Substitutions in a minibinder against Altered inheritance rate of mitochondria protein 29

Target sequence (from Saccharomycetales): MSAPVDYDQNEPLTSTLRPQTNAILTIRIIKSFPYRSIKNHVLKDVDLVNTTAGDLLEQIKTLIKTTSALRPYRTTEFDTLKIYTKAHGSKTMNLVINFEHDDDWIMSDLSRTLADYGVENETEISVFNREAYEEFKKNPEEKW

Starting binder sequence (69 residues): SAAERYFESLSDDDLLRLLYRMRDFFARRPGKDARDAEAFIQEAIDLVRAGRREEAIEIAVEYYGMLSQ

A model of the two together, with the target as the first chain:
């Protein structure tokens, strides 16, 4: 019988830390900028405090290798993570990714934690090839 | 998805016809993305011919969206 279990819920101070240690992230896997080839994948139970950018990148690479529907994404070298802003951010009308915030939203130091980069619960993060991103920035209207 | 349901409704012959047209589209384009698309669409064609159309459709849906139609 699953009678009422006395949960000791007397720890209000720890409730504010759950989002950081049990976060949900949306990963925007970008195979092609000109063709707007993006697949979204939700990661659950992400520990933002202890997961580094390098850890996340390796998790995503493994996801791509082991998910049948992501087979077309296996020929892209995914080497870069960038925070993609929330719906209230810049309206990037014609882009698969915004070009702002390269200095602080690209996770160039793979040893830093996601929380240190300012990642929060429900943050969206793009993963892509840096060389392809830089090339697309030079001529972003191609393929519209 | 609507694209997935559309592909699932096609006969194998119609699916192959569509895949050939998609392959030809990318064959005429330069760049790594087009070469990769061409190769994966050929794989999808081979999968349909091998009776593995559900796997072929997974590939087809990806590249159908890239056609910019």
């Amino acid at each position: 019988m699953s009678a009422p279990v006395d949960y000791d819920q007397n720890e209000p101070l720890t409730s504010t830390l759950r989002p950081q240690t049990n976060a949900i992230l949306t990963i925007r896997i970008i195979k092609s900028f000109p063709y707007r080839s993006i697949k979204n994948h939700v990661l659950k139970d992400v520990d933002l405090v202890n997961t580094t950018a390098g850890d996340l990148l390796e998790q995503i690479k493994t996801l791509i290798k082991t998910t049948s529907a992501l087979r077309p994404y296996r020929t892209t070298e995914f080497d870069t993570l960038k925070i993609y802003t929330k719906a209230h951010g810049s309206k990037t009308m014609n882009l698969v990714i915004n070009f702002e915030h390269d200095d602080d939203w690209i996770m160039s130091d793979l040893s830093r934690t996601l929380a240190d980069y300012g990642v929060e619960n429900e943050t969206e993060i793009s993963v892509f090839n840096r060389e392809a991103y830089e090339e697309f920035k030079k001529n972003p209207e191609e393929k519209w | 998805s609507a694209a997935e349901r559309y592909f699932e409704s096609l006969s194998d012959d119609d699916l192959l016809r569509l895949l050939y047209r998609m392959r030809d589209f990318f064959a005429r384009r330069p760049g790594k993305d087009a070469r990769d698309a061409e190769a994966f669409i050929q794989e999808a064609i081979d999968l349909v011919r091998a009776g593995r159309r559900e796997e072929a459709i997974e590939i087809a849906v990806e590249y159908y969206g890239m056609l910019s139609q």

The site on the target comprised helical residues R71, P72 and Y73, strand residues including K31, S32 and K39, and loop residues including Y35, S68 and T75. The starting binder faced it with helices 2, 3 and 4. All structures and binding effects described here were computed, and none was measured experimentally. Each variant was made from the best design so far and compared with it, and all substitutions were in the binder.

Variant 1. In the computational screen, F40K was predicted to weaken binding greatly. Binder F40, in helix 3, had rested against target R71, P72 and T75, whereas the lysine variant could not be placed reliably on the target. Lysine probably suited this patch poorly because it replaced a broad nonpolar ring with a positive charge near R71. The starting design was retained.

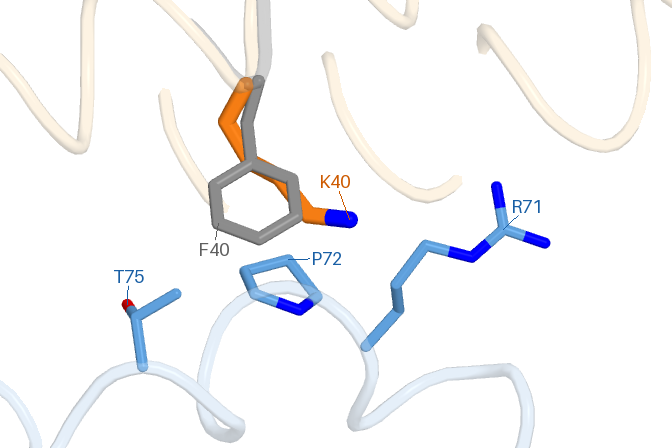
F40K laid onto the earlier pose beside target R71, P72 and T75, with the old side chain gray, the new one orange and target residues blue. Here and below, any dashes link polar atoms that lie close in one sampled model; some don't hold up in repeat predictions, and the text doesn't count them.

Variant 2. When introduced into the binder, F40W improved predicted binding. Tryptophan kept the packing against target R71, P72 and T75 and added a hydrogen bond to T75, suggesting that the patch rewarded a larger ring bearing an NH donor. Elsewhere, binder D36 gained a salt bridge to target K31 and binder I59 reached target P72, while binder E43 lost its salt bridge to R71. F40W was carried forward.

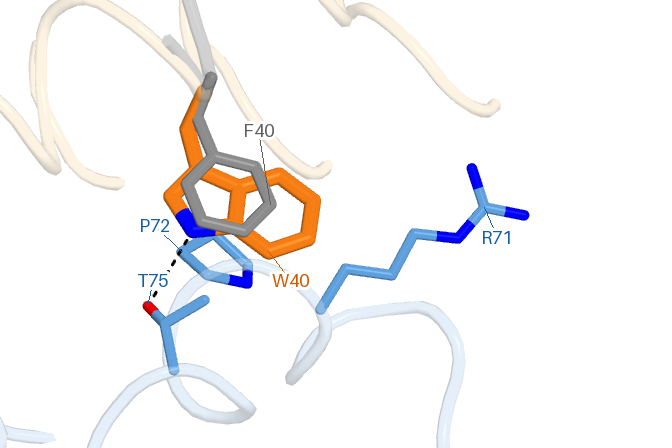
F40W with target R71, P72 and T75.

Variant 3. The combination of F25M and I59L gave a loss in predicted affinity. In helix 2, F25 had only grazed target W144, and methionine found no lasting contact. In helix 4, leucine still lay against target P72, but neighboring binder E58 no longer packed against target S68 and A69, and target K31 switched its salt bridge from binder D36 to E62. Neither substitution could be blamed alone, and both were dropped.

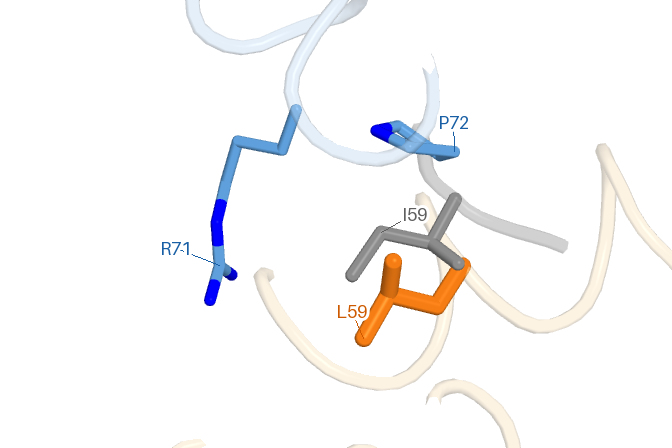
I59L with target R71 and P72.

Variant 4. Together, E62A and M66V, both in helix 4, were predicted to strengthen binding. Alanine gave up the salt bridge to target K39 and the hydrogen bond to Y73, but stayed against P72 and Y73 and made a backbone hydrogen bond to target S37. Valine kept methionine's contact with target Y35 but not with W144. Binder F25 also settled against Y35, and binder Y63 moved from target P72 to K31. This comparison did not separate the two substitutions, and both were carried forward.

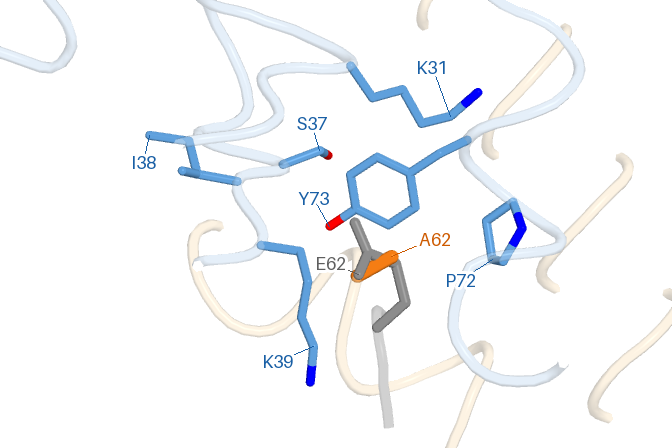
E62A with target S37, K39, P72 and Y73.

Variant 5. Introducing E55S into helix 4 had essentially no effect on modelled binding. Glutamate had made only marginal contact with target R71 in this background, and serine formed a backbone hydrogen bond to it. A bond of that kind needs no particular side chain, so little may have been traded either way. E55 was retained.

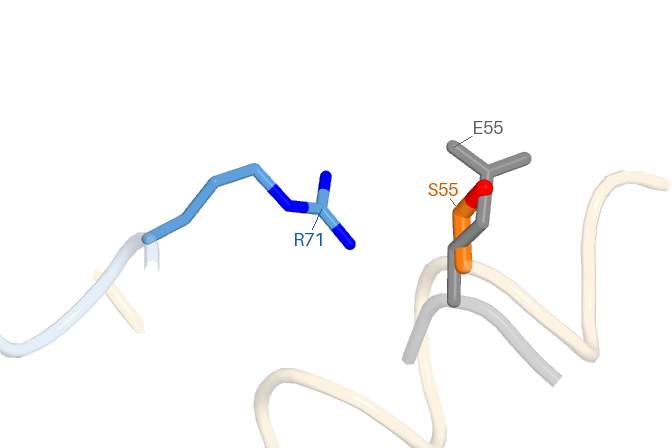
E55S with target R71.

Variant 6. Combining R29A and D36E produced a large loss in predicted affinity. Shortening binder loop residue R29 nearly removed its contact with target Y35. In helix 3, glutamate preserved aspartate's salt bridge to target K31 and hydrogen bond to T75, but binder W40 lost its own bond to T75. Either poorer coverage of Y35 or disturbance by the longer acid could have been responsible. Neither substitution was kept.

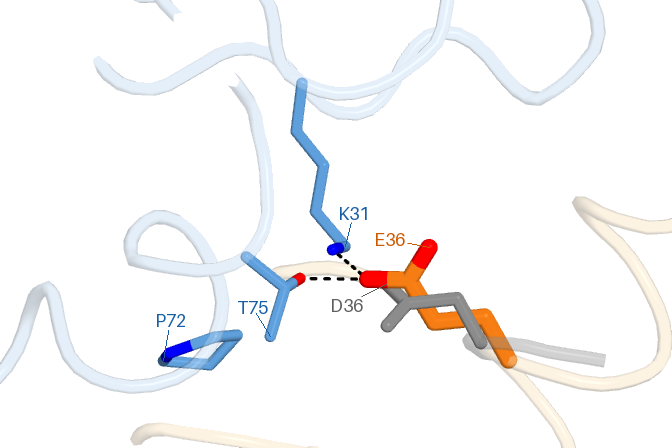
D36E with target K31, P72 and T75.

Variant 7. F7L, in helix 1, was predicted to weaken binding. Neither side chain made sustained contact with the target, and a new contact between binder F25 and target W144 did not explain the loss. An effect on the binder's own packing was possible. F7 was retained.

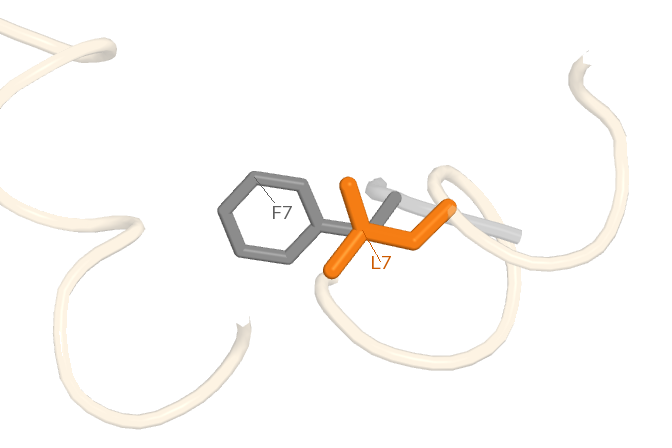
F7L, with no target residue near enough to be drawn.

Variant 8. When placed in helix 4, Y63Q left computed binding about the same. Tyrosine had leaned on target K31; glutamine hydrogen-bonded to it instead and made a backbone hydrogen bond to target S37. These and other gains may have been offset as binder E58 lost its bond to target S68 and binder V66 left target Y35. Y63 was retained.

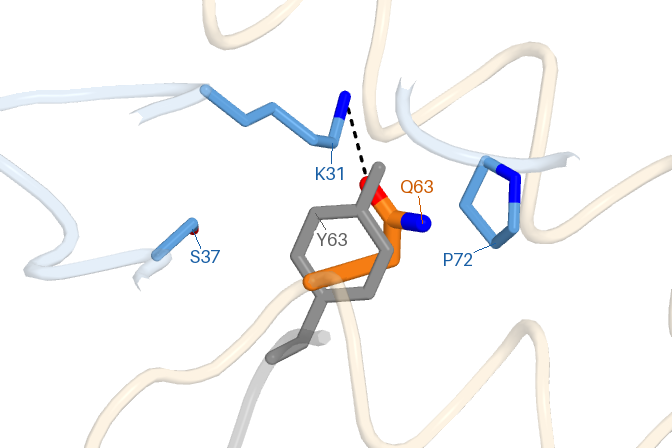
Y63Q with target K31, S37 and P72.

Variant 9. The F25L variant roughly matched the best design so far in predicted affinity. Phenylalanine had touched target Y35, whereas leucine touched target W144, plausibly exchanging one nonpolar contact for a comparable one. Binder R29 also reached W144, while binder D33 lost its packing against Y35. The substitution was not kept.

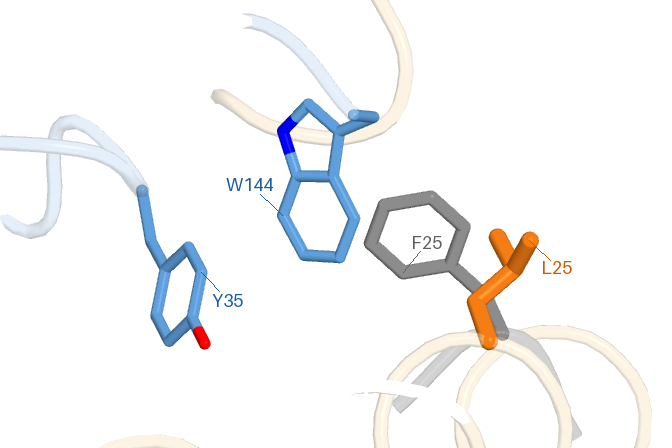
F25L with target Y35 and W144.

Variant 10. In the screen, F26V was predicted to weaken binding greatly. This helix 2 position still contacted target Y35, while binder F25 shifted from Y35 to target W144. The small, branched valine probably covered the tyrosine ring less well than phenylalanine, and it is also less favorable in a helix. F26 was retained.

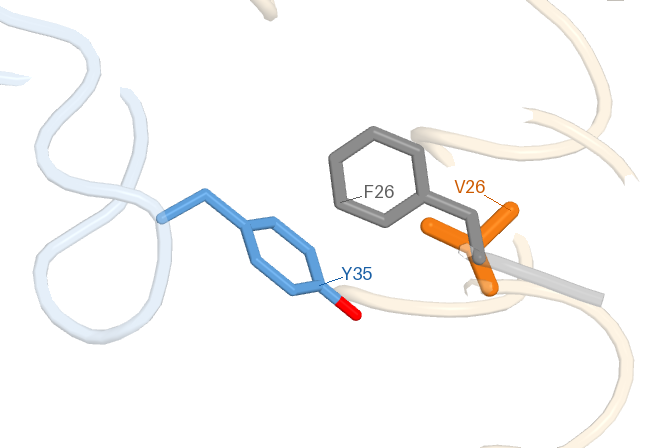
F26V with target Y35.

Variant 11. Introducing A62E, which restored the starting residue, improved predicted binding. Glutamate recovered the salt bridge to target K39 and the hydrogen bond to Y73 in place of the backbone bond to S37, while still packing against P72 and Y73. Binder W40 also gained a hydrogen bond to the backbone of target P72. This became the best design so far. It differed from variant 2 only by M66V, implying that valine had supplied the gain in variant 4, although its contacts did not reveal why.

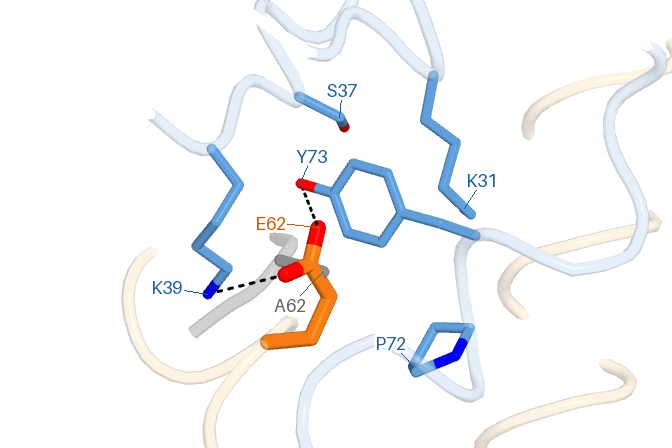
A62E with target S37, K39, P72 and Y73.

Variant 12. Pairing D33L with D36N in helix 3 caused a large loss in predicted affinity. D33 had hydrogen-bonded to target S32 and lain against S32 and Y35, while D36 had engaged target K31 and T75. The binder now adopted a different pose, with leucine against target I24 and E122 and asparagine bonded to target N40 and E124. One or both aspartates probably helped fix the original orientation, and both were retained.

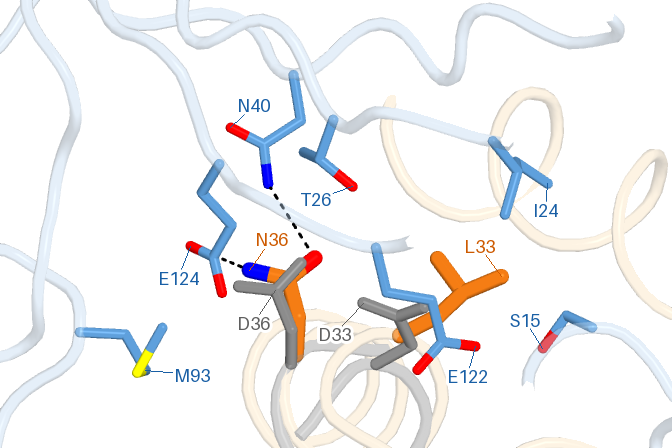
D33L and D36N, with the old binder laid onto the new pose near target I24, N40, E122 and E124.

Variant 13. The reversion W40F was predicted to weaken binding greatly. Phenylalanine still covered target R71, P72 and T75, but could not donate hydrogen bonds to T75 or the P72 backbone. Binder E55 also lost a salt bridge to R71. As in variant 2, the indole appeared to offer more than a plain phenyl ring, and W40 stayed.

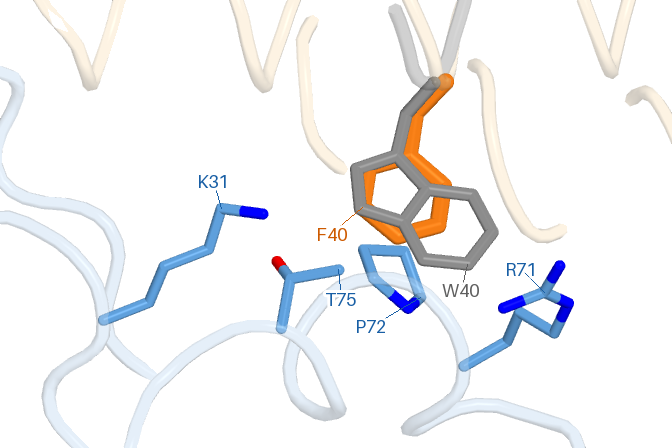
W40F with target K31, R71, P72 and T75.

Variant 14. When introduced together, W40F and E62Q severely impaired modelled binding, and no reliable pose emerged. Besides the loss of the indole, the change to glutamine removed the charge that had paired with target K39. Because W40F alone had still given a pose, that charge may have helped hold the binder in place. Both substitutions were dropped.

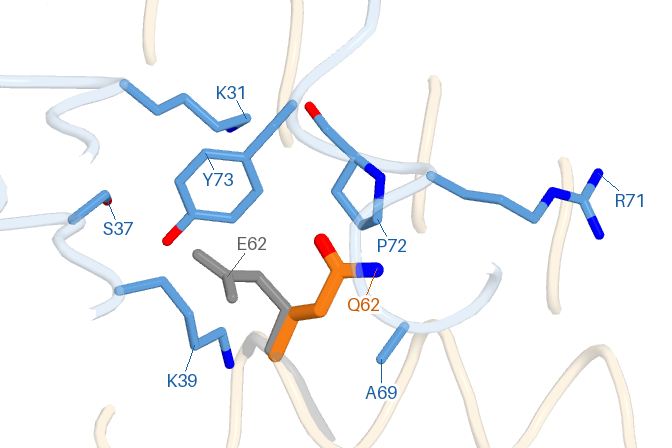
E62Q laid onto the earlier pose near target K39, P72 and Y73.

Variant 15. The W40Y variant showed a large loss in predicted affinity. Its placement was too uncertain to tell whether any of tryptophan's contacts with target R71, P72 and T75 survived. Tyrosine is also aromatic and can donate a hydrogen bond, so the shape of the indole and the position of its donor probably mattered. W40 was retained.

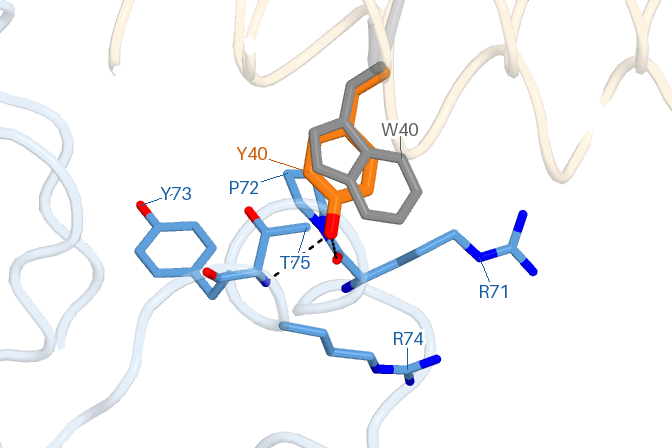
W40Y with target R71, P72, Y73, R74 and T75.

Variant 16. P30I was predicted to leave binding about unchanged. This binder loop proline had only brushed target Y35, and isoleucine made no persistent contact, consistent with a peripheral position. Binder F26 and V66 gained contact with target W144 without evident benefit. P30 was retained.

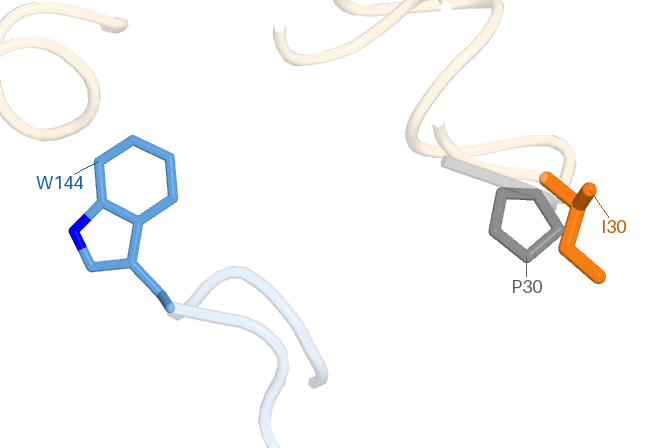
P30I with target W144.

The best design overall was variant 11, carrying F40W and M66V. It was predicted to bind far better than the starting design, and its interface was modelled with confidence.

Final binder sequence: SAAERYFESLSDDDLLRLLYRMRDFFARRPGKDARDAEAWIQEAIDLVRAGRREEAIEIAVEYYGVLSQ

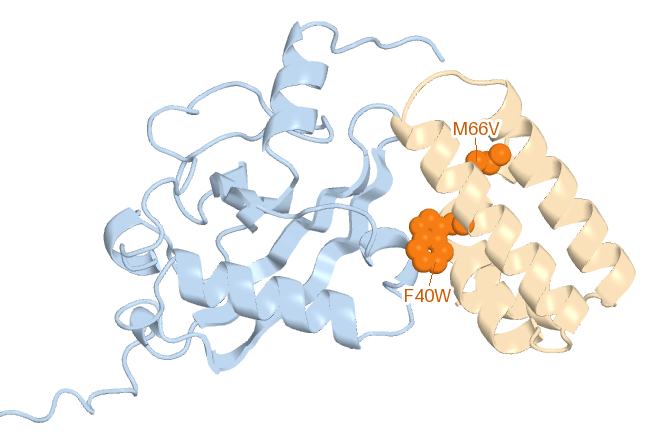
The final complex, with the target pale blue, the binder pale orange and the side chains that differ from the start shown as orange spheres.

For this target, the predictions most clearly favored tryptophan at binder position 40, covering target R71, P72 and T75 and hydrogen-bonding to T75 and the P72 backbone. They also favored phenylalanine at binder position 26 against target Y35, glutamate at 62 to reach target K39 and Y73, and valine over methionine at 66. Binder D33, bonded to target S32, and binder D36, bonded to target K31 and T75, appeared worth keeping, as did binder R29, although these were changed only in pairs. The binder tolerated F25L, P30I, E55S and Y63Q without predicted gain. The predictions argued against lysine, phenylalanine or tyrosine at 40, valine at 26, removing both aspartates together, and leucine at 7, even though that position lay away from the interface.